# Interface mutations in a minibinder against RNA 2',3'-cyclic phosphodiesterase

The target was an RNA 2',3'-cyclic phosphodiesterase from Pseudomonadota. Its site comprised an exposed strand edge, a neighbouring helix and the surrounding loops.

Target sequence: MRLFVALPIPDEVASTLWPLQGGVPGARWQKREQLHLTLRFIGEVDGHEMGLIDDALAGIMAPGFTLQLKATGSFGGNTPRDLWAGVAPNEKLSHLQKKIESACQRIGLESDGRRFTPHVTLARLKHAPFGAVGSWLTQYGLYASPEFEADSFCLYSSKLTTDGSIYRIEKEYPLYF

Starting minibinder, 67 residues: MSEKEELKKEVKEAKKFKKKVDKLLKEKNIKGKVKIKVEDGIGIFVYKDEDEEEFKDYAEDEEELLQ

All structures and binding outcomes described here were computed, and none rests on experimental measurement.

In the starting design, the binder's second strand paired with the backbone of target T72, S74, G76 and G77. Its first helix lay against the target helix bearing F130, L137 and T138, while acidic side chains met target K70, R114 and R115. Each step mutated the current lead, meaning the best design so far, and was judged against it.

## 1. K48V

The K48V variant was predicted to bind far less tightly than the starting design. Binder K48, on the second strand, had rested against target L142, whereas the variant could not be placed reliably. A short, branched valine may have lacked the reach of lysine's hydrocarbon stem. The mutation was dropped.

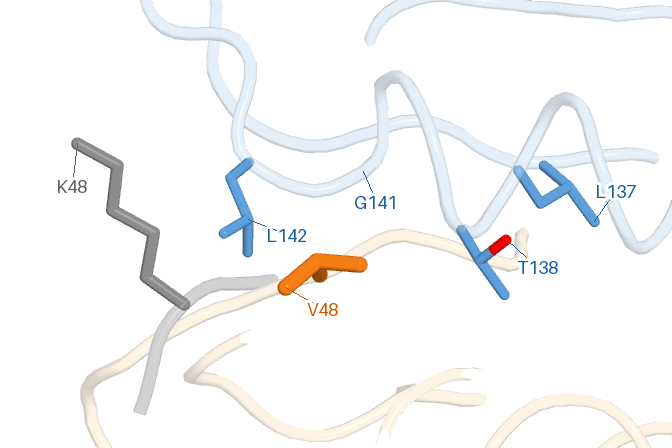
K48V overlaid on the earlier design's pose near target L137, T138, G141 and L142, with the old side chain gray, the new one orange and target residues blue. These views use one predicted model apiece and draw its polar contacts as dashes; only those that persist from model to model count as bonds in the text.

## 2. L25Q, G43T and D51E

The computed effect of L25Q, G43T and D51E was to weaken binding, and they were discarded. Binder L25 had touched target T138, G43 had grazed target S74 through G77, and D51 had formed a salt bridge with target K70. No dependable pose emerged. Threonine may have crowded the paired strands, but its effect was not isolated.

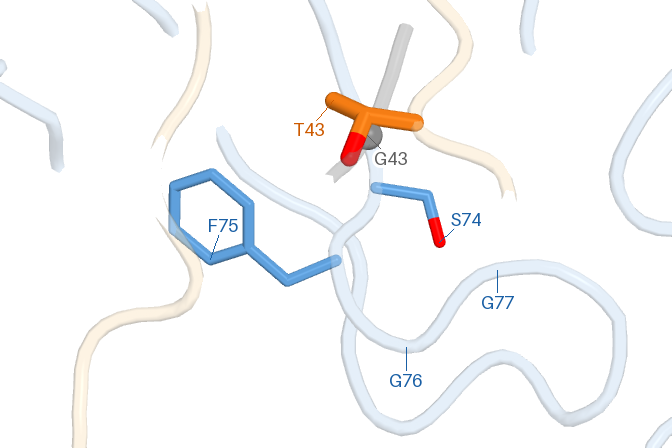
G43T beside target S74, F75, G76 and G77.

## 3. G43S, F45D and K48G

G43S, F45D and K48G were evaluated together, and the prediction was strongly unfavorable. All lay on the binder's second strand, where F45 had met target W84 and K48 had met target L142. The variant's position was uncertain, though replacing an aromatic ring with a charge and removing the lysine side chain plausibly cost nonpolar packing. The starting design remained the current lead.

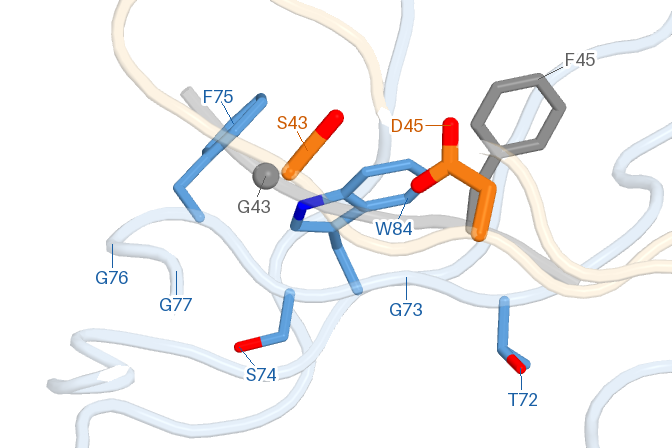
F45D and G43S with target T72 through G77 and W84.

## 4. E13D, F17P and I44P

With E13D, F17P and I44P, predicted affinity worsened greatly, and the set was rejected. Binder E13 had contacted target N78, F17 had nestled among target P80, F130, V133, G134 and L137, and I44 had paired with target S74. No credible complex was obtained. Proline lacks a backbone amide hydrogen, so it could have disrupted both the first helix and the strand pairing.

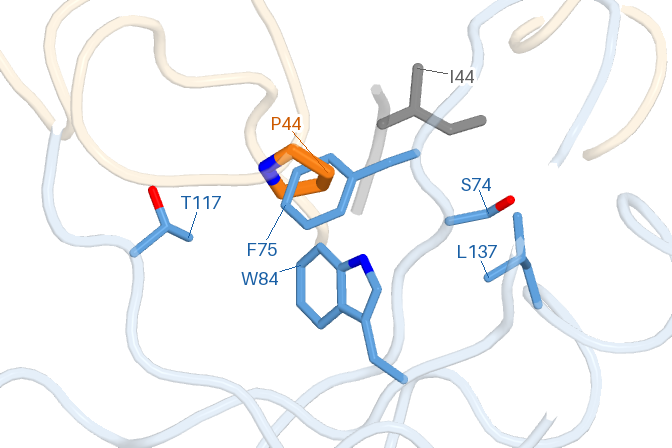
I44P overlaid on the earlier design's pose, with target S74, F75, W84, T117 and L137.

## 5. E60Y

E60Y was classified by prediction as affinity-reducing and was not kept. Binder E60, in a loop, had formed a salt bridge with target R115, which neutral tyrosine could not reproduce. That loss may have mattered in this background, although the variant gave no trustworthy pose in which to examine it.

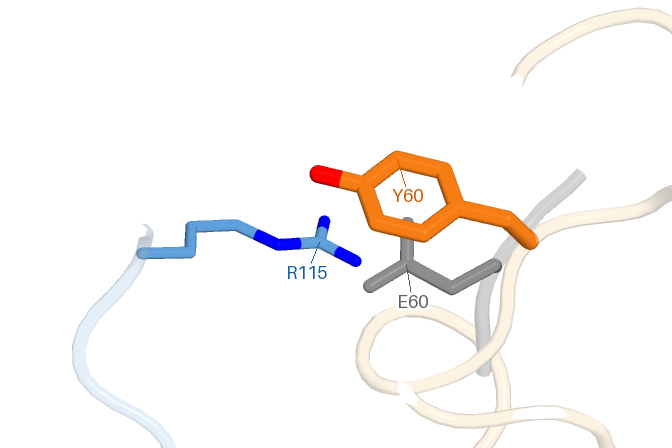
E60Y near target R115.

## 6. K20F

In the K20F variant, modelled recognition of the target was greatly improved. Binder K20, on the first helix, had leaned on target F130, and phenylalanine kept that contact while also reaching target G131. An aromatic neighbour and the open helix surface over a glycine probably suited a flat, nonpolar ring better than a charged chain. This variant became the current lead.

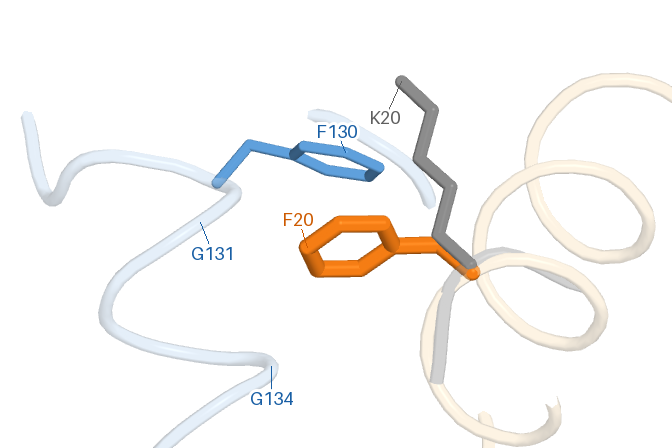
K20F with target F130, G131 and G134.

## 7. E13T, D40E and F55K

The variant carrying E13T, D40E and F55K was expected to bind much less tightly than the current lead. Binder E13 had touched target N78, the D40 backbone had hydrogen-bonded to target R81, and F55 had lain against target K70 and P89. Lysine at 55 might have repelled target K70, but without a reliable pose or separate variants the cause stayed open. None of the mutations was retained.

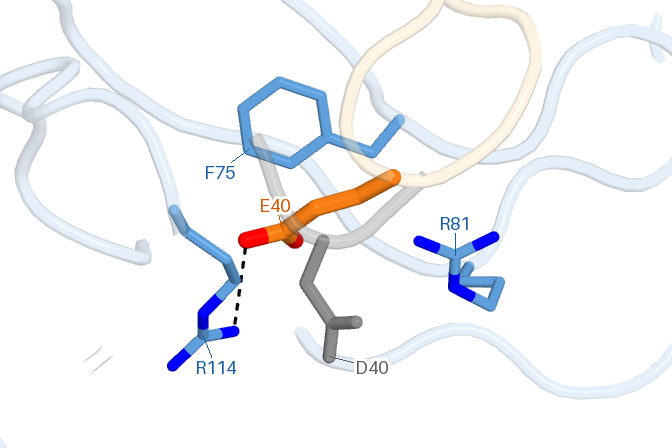
D40E with target F75, R81 and R114.

## 8. V46I

The predicted effect of V46I was to weaken binding sharply. Binder V46 had paired with the backbone of target T72 and fitted against target L137 and G141. Isoleucine preserved these interactions and added target T138, so the contacts alone did not explain the loss. The extra methyl group may have strained a close fit, and valine was kept.

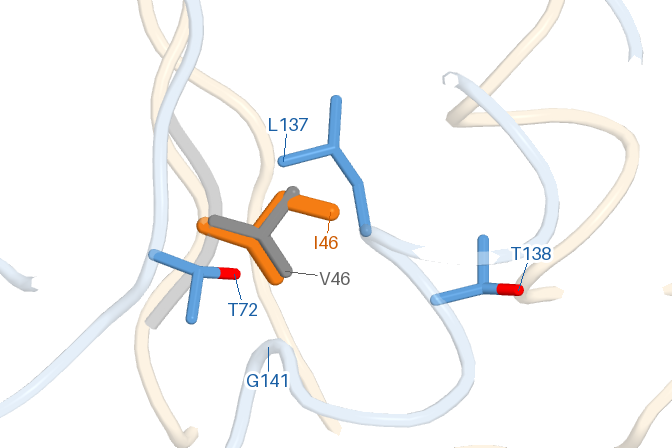
V46I among target T72, L137, T138 and G141.

## 9. E39G

E39G was evaluated next, and the computed verdict was strongly favorable. Binder E39, in the loop between the strands, had pressed against target F75 and T117. Glycine only brushed these residues and target R114, while neighbouring binder D40 gained contact with F75 and approached the like-charged target D82. Glycine's backbone freedom may have let the turn settle more comfortably. E39G joined K20F in the current lead.

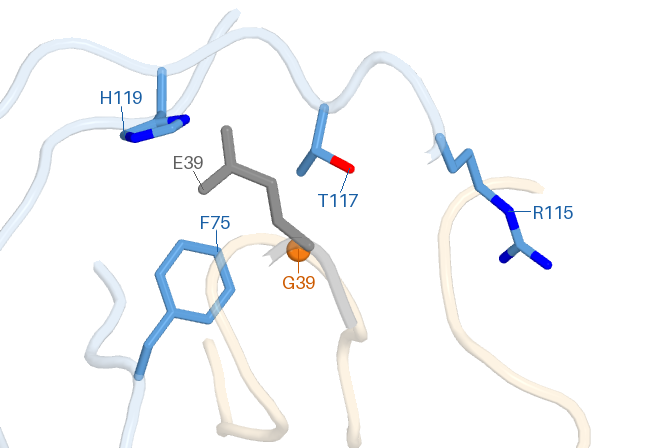
E39G with target F75, R115, T117 and H119.

## 10. K16E

After K16E, predicted affinity was roughly maintained. Binder K16, on the first helix, had no persistent target contact, and glutamate only skimmed target N78. So peripheral a position apparently tolerated charge reversal, and the current lead stood.

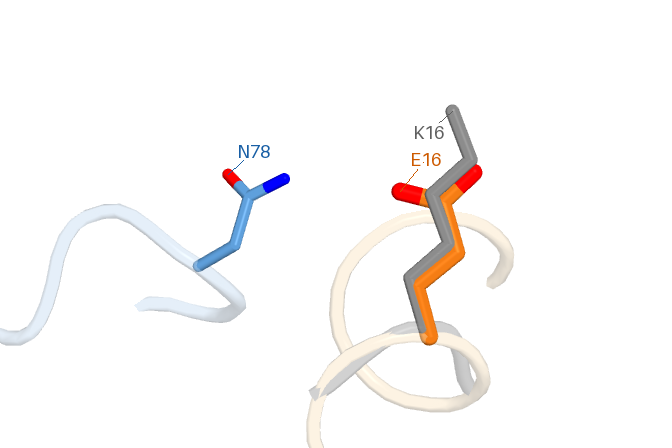
K16E near target N78.

## 11. L24Q

L24Q was classed as approximately neutral for computed affinity and was not adopted. Binder L24 had covered target G134 and T138, whereas glutamine lay against T138 and hydrogen-bonded to it. The new polar interaction may have offset the lost nonpolar contact.

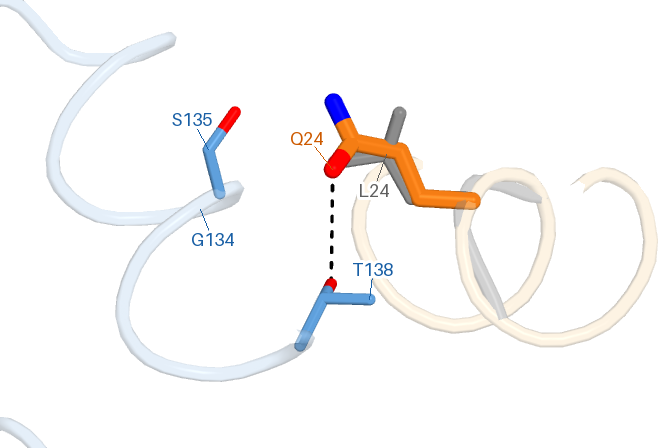
L24Q beside target G134, S135 and T138.

## 12. K28H

In the K28H variant, predicted recognition was about equal to that of the current lead. Binder K28, on the first helix, had scarcely reached target T138, and histidine made no lasting contact. Little seemed to be at stake here, and lysine stayed.

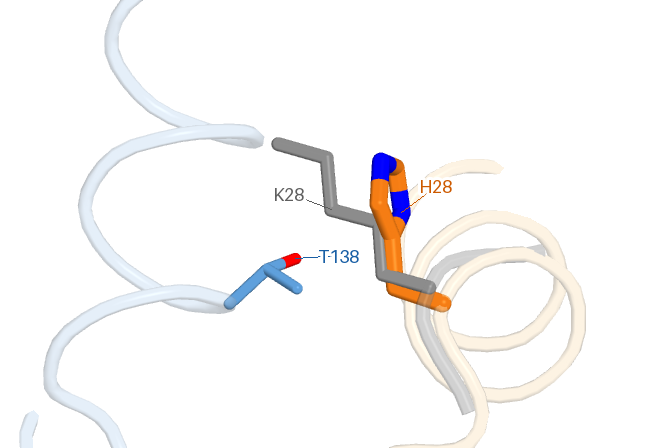
K28H near target T138.

## 13. F17L, I42V and K48R

The variant combining F17L, I42V and K48R was predicted to bind more tightly, and it became the current lead. Binder F17 had spanned the target loop at G77, N78 and P80 and the adjacent helix, whereas leucine touched only target F130. Binder K16 now met target N78 and binder V21 met target L137, although binder L24 lost target G134. Binder V42 preserved the backbone pairing with target G76 and G77, and R48 still rested on target L142, despite lying near the like-charged target K70. The smaller leucine may have let the first helix reseat, but no single mutation could be credited.

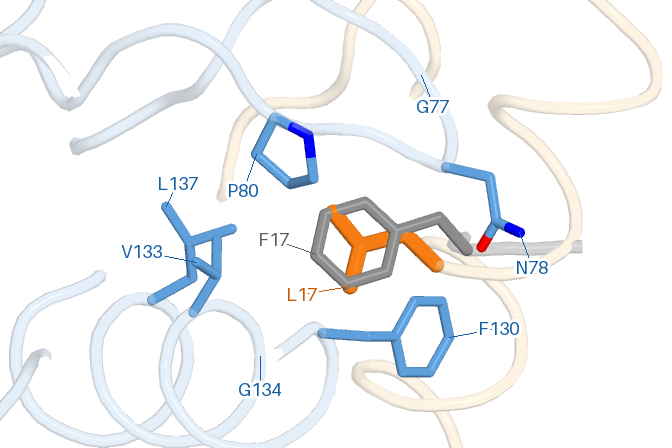
F17L with target G77, N78, P80, F130, V133, G134 and L137.

## 14. E13L, F45Y and D51G

The modelled effect of E13L, F45Y and D51G was to weaken binding severely, and they were discarded. Binder L13 still touched target N78 and Y45 still met target W84, but G51 lost the salt bridge to target K70. Binder F55 gained contact with target A71 and A88. The missing charge pair was a plausible cause, although a cost from the tyrosine hydroxyl or the leucine could not be excluded.

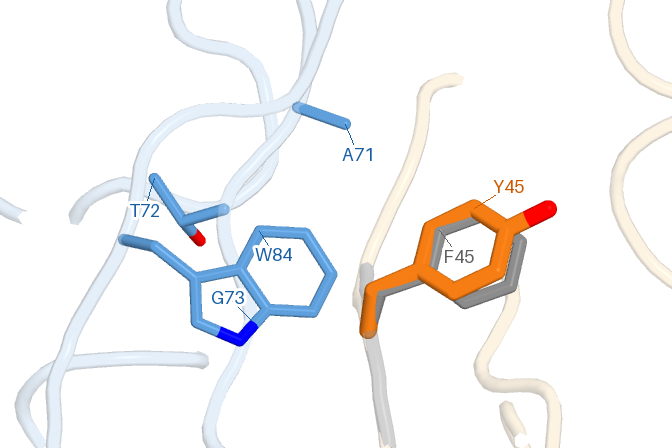
F45Y with target A71, T72, G73 and W84.

## 15. D40E

D40E was evaluated alone, and the prediction was essentially neutral. The longer binder side chain exchanged salt bridges with target R81 and R114 for one with target R124, and also reached target H119. Contact with target F75 and the backbone bond to R81 persisted. This largely basic patch appeared to accept either acid, and aspartate was retained.

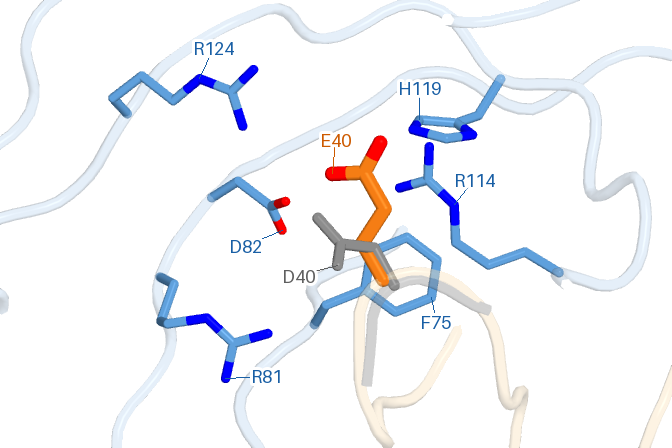
D40E among target F75, R81, D82, R114, H119 and R124.

## 16. V38L

With V38L, computed affinity stayed about level. This first-strand binder residue kept its backbone hydrogen bond to target T117 and, as leucine, reached target R115. Binder Y58 meanwhile traded a hydrogen bond to the backbone of target P118 for contact with target P89. Gains and losses may have cancelled, and the mutation was not carried forward.

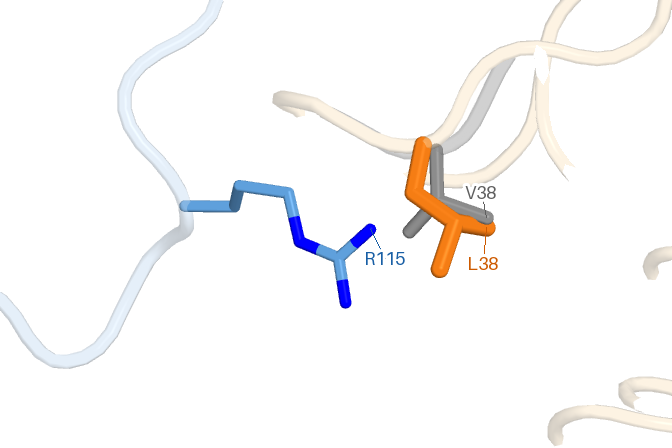
V38L beside target R115.

## 17. K16E, V38L and I44V

The combination of K16E, V38L and I44V was classified by prediction as roughly affinity-neutral. Binder E16 hydrogen-bonded to target N78, while V44 lost contact with target L137 and binder Y58 lost its bond to target P118. The backbone bonds from binder positions 38 and 44 to target T117 and S74 survived, which may explain the tolerance. The current lead was unchanged.

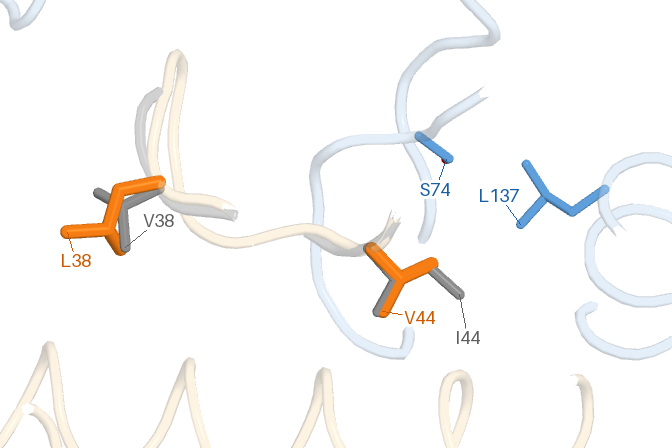
I44V and V38L, with target S74 and L137.

## 18. E60F

In the E60F variant, predicted recognition approximately matched that of the current lead, which was retained. The salt bridge to target R115 vanished, and phenylalanine found no steady partner. Binder K37 replaced binder D40 against target F75, binder E54 settled against target K70, and like-charge approaches to target R115 and D82 disappeared. These shifts, or the mutations adopted since step 5, may explain why an aromatic residue was tolerated here when tyrosine had not been.

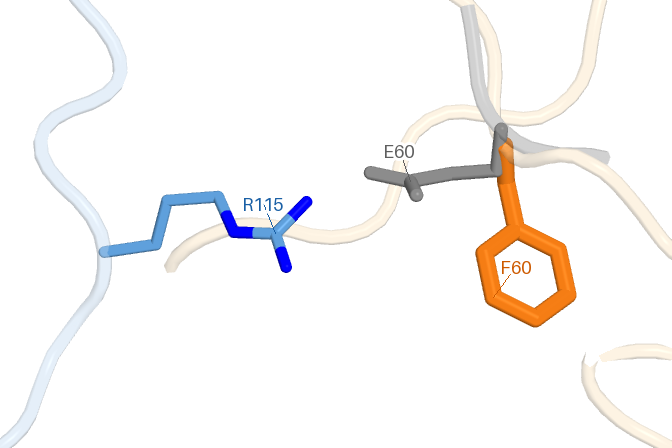
E60F near target R115.

## The final design and the target's preferences

The best design was the variant from step 13, carrying F17L, K20F, E39G, I42V and K48R. It was predicted to bind far better than the starting design, and its interface was modelled with confidence.

Final sequence: MSEKEELKKEVKEAKKLKKFVDKLLKEKNIKGKVKIKVGDGVGIFVYRDEDEEEFKDYAEDEEELLQ

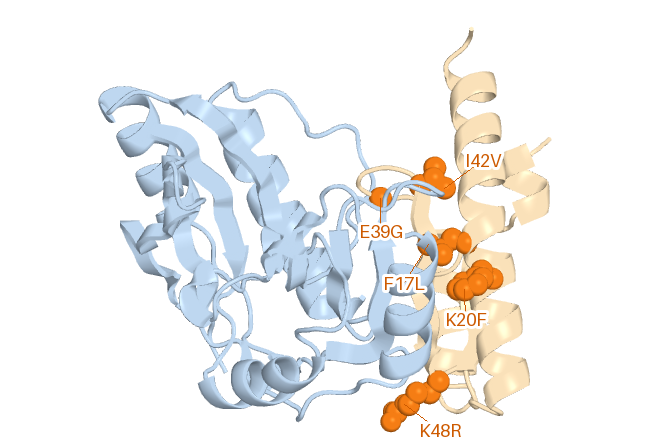
The whole final complex, with the target pale blue, the binder pale orange and the side chains that differ from the start as orange spheres.

The predictions favored a binder strand paired through positions 42, 44 and 46 with the target edge from T72 to G77. Valine or isoleucine served at 42 and 44, but 46 strongly preferred valine to isoleucine. The best design also kept G43, F45 against target W84, and a long side chain at 48 against target L142. Valine at 48 was disfavored on its own, whereas the evidence against changing 43 or 45, or placing proline at 17 or 44, came only from combined mutations.

On the binder's first helix, the predictions favored phenylalanine at 20 over target F130 and G131, accompanied by nonpolar residues at 17, 21 and 25. Positions 16, 24 and 28 tolerated the polar replacements tried. The turn between the strands fared best with glycine at 39, followed by either acid at 40 facing the target's arginines.

Near target K70, the predictions supported keeping binder D51 and F55, since every combination that altered either fared worse, while the acid at 60 appeared dispensable in the final background. Added contacts were not in themselves a guide to better predicted binding: the largest gains came from placing an aromatic ring against the target helix and from removing a side chain in the turn.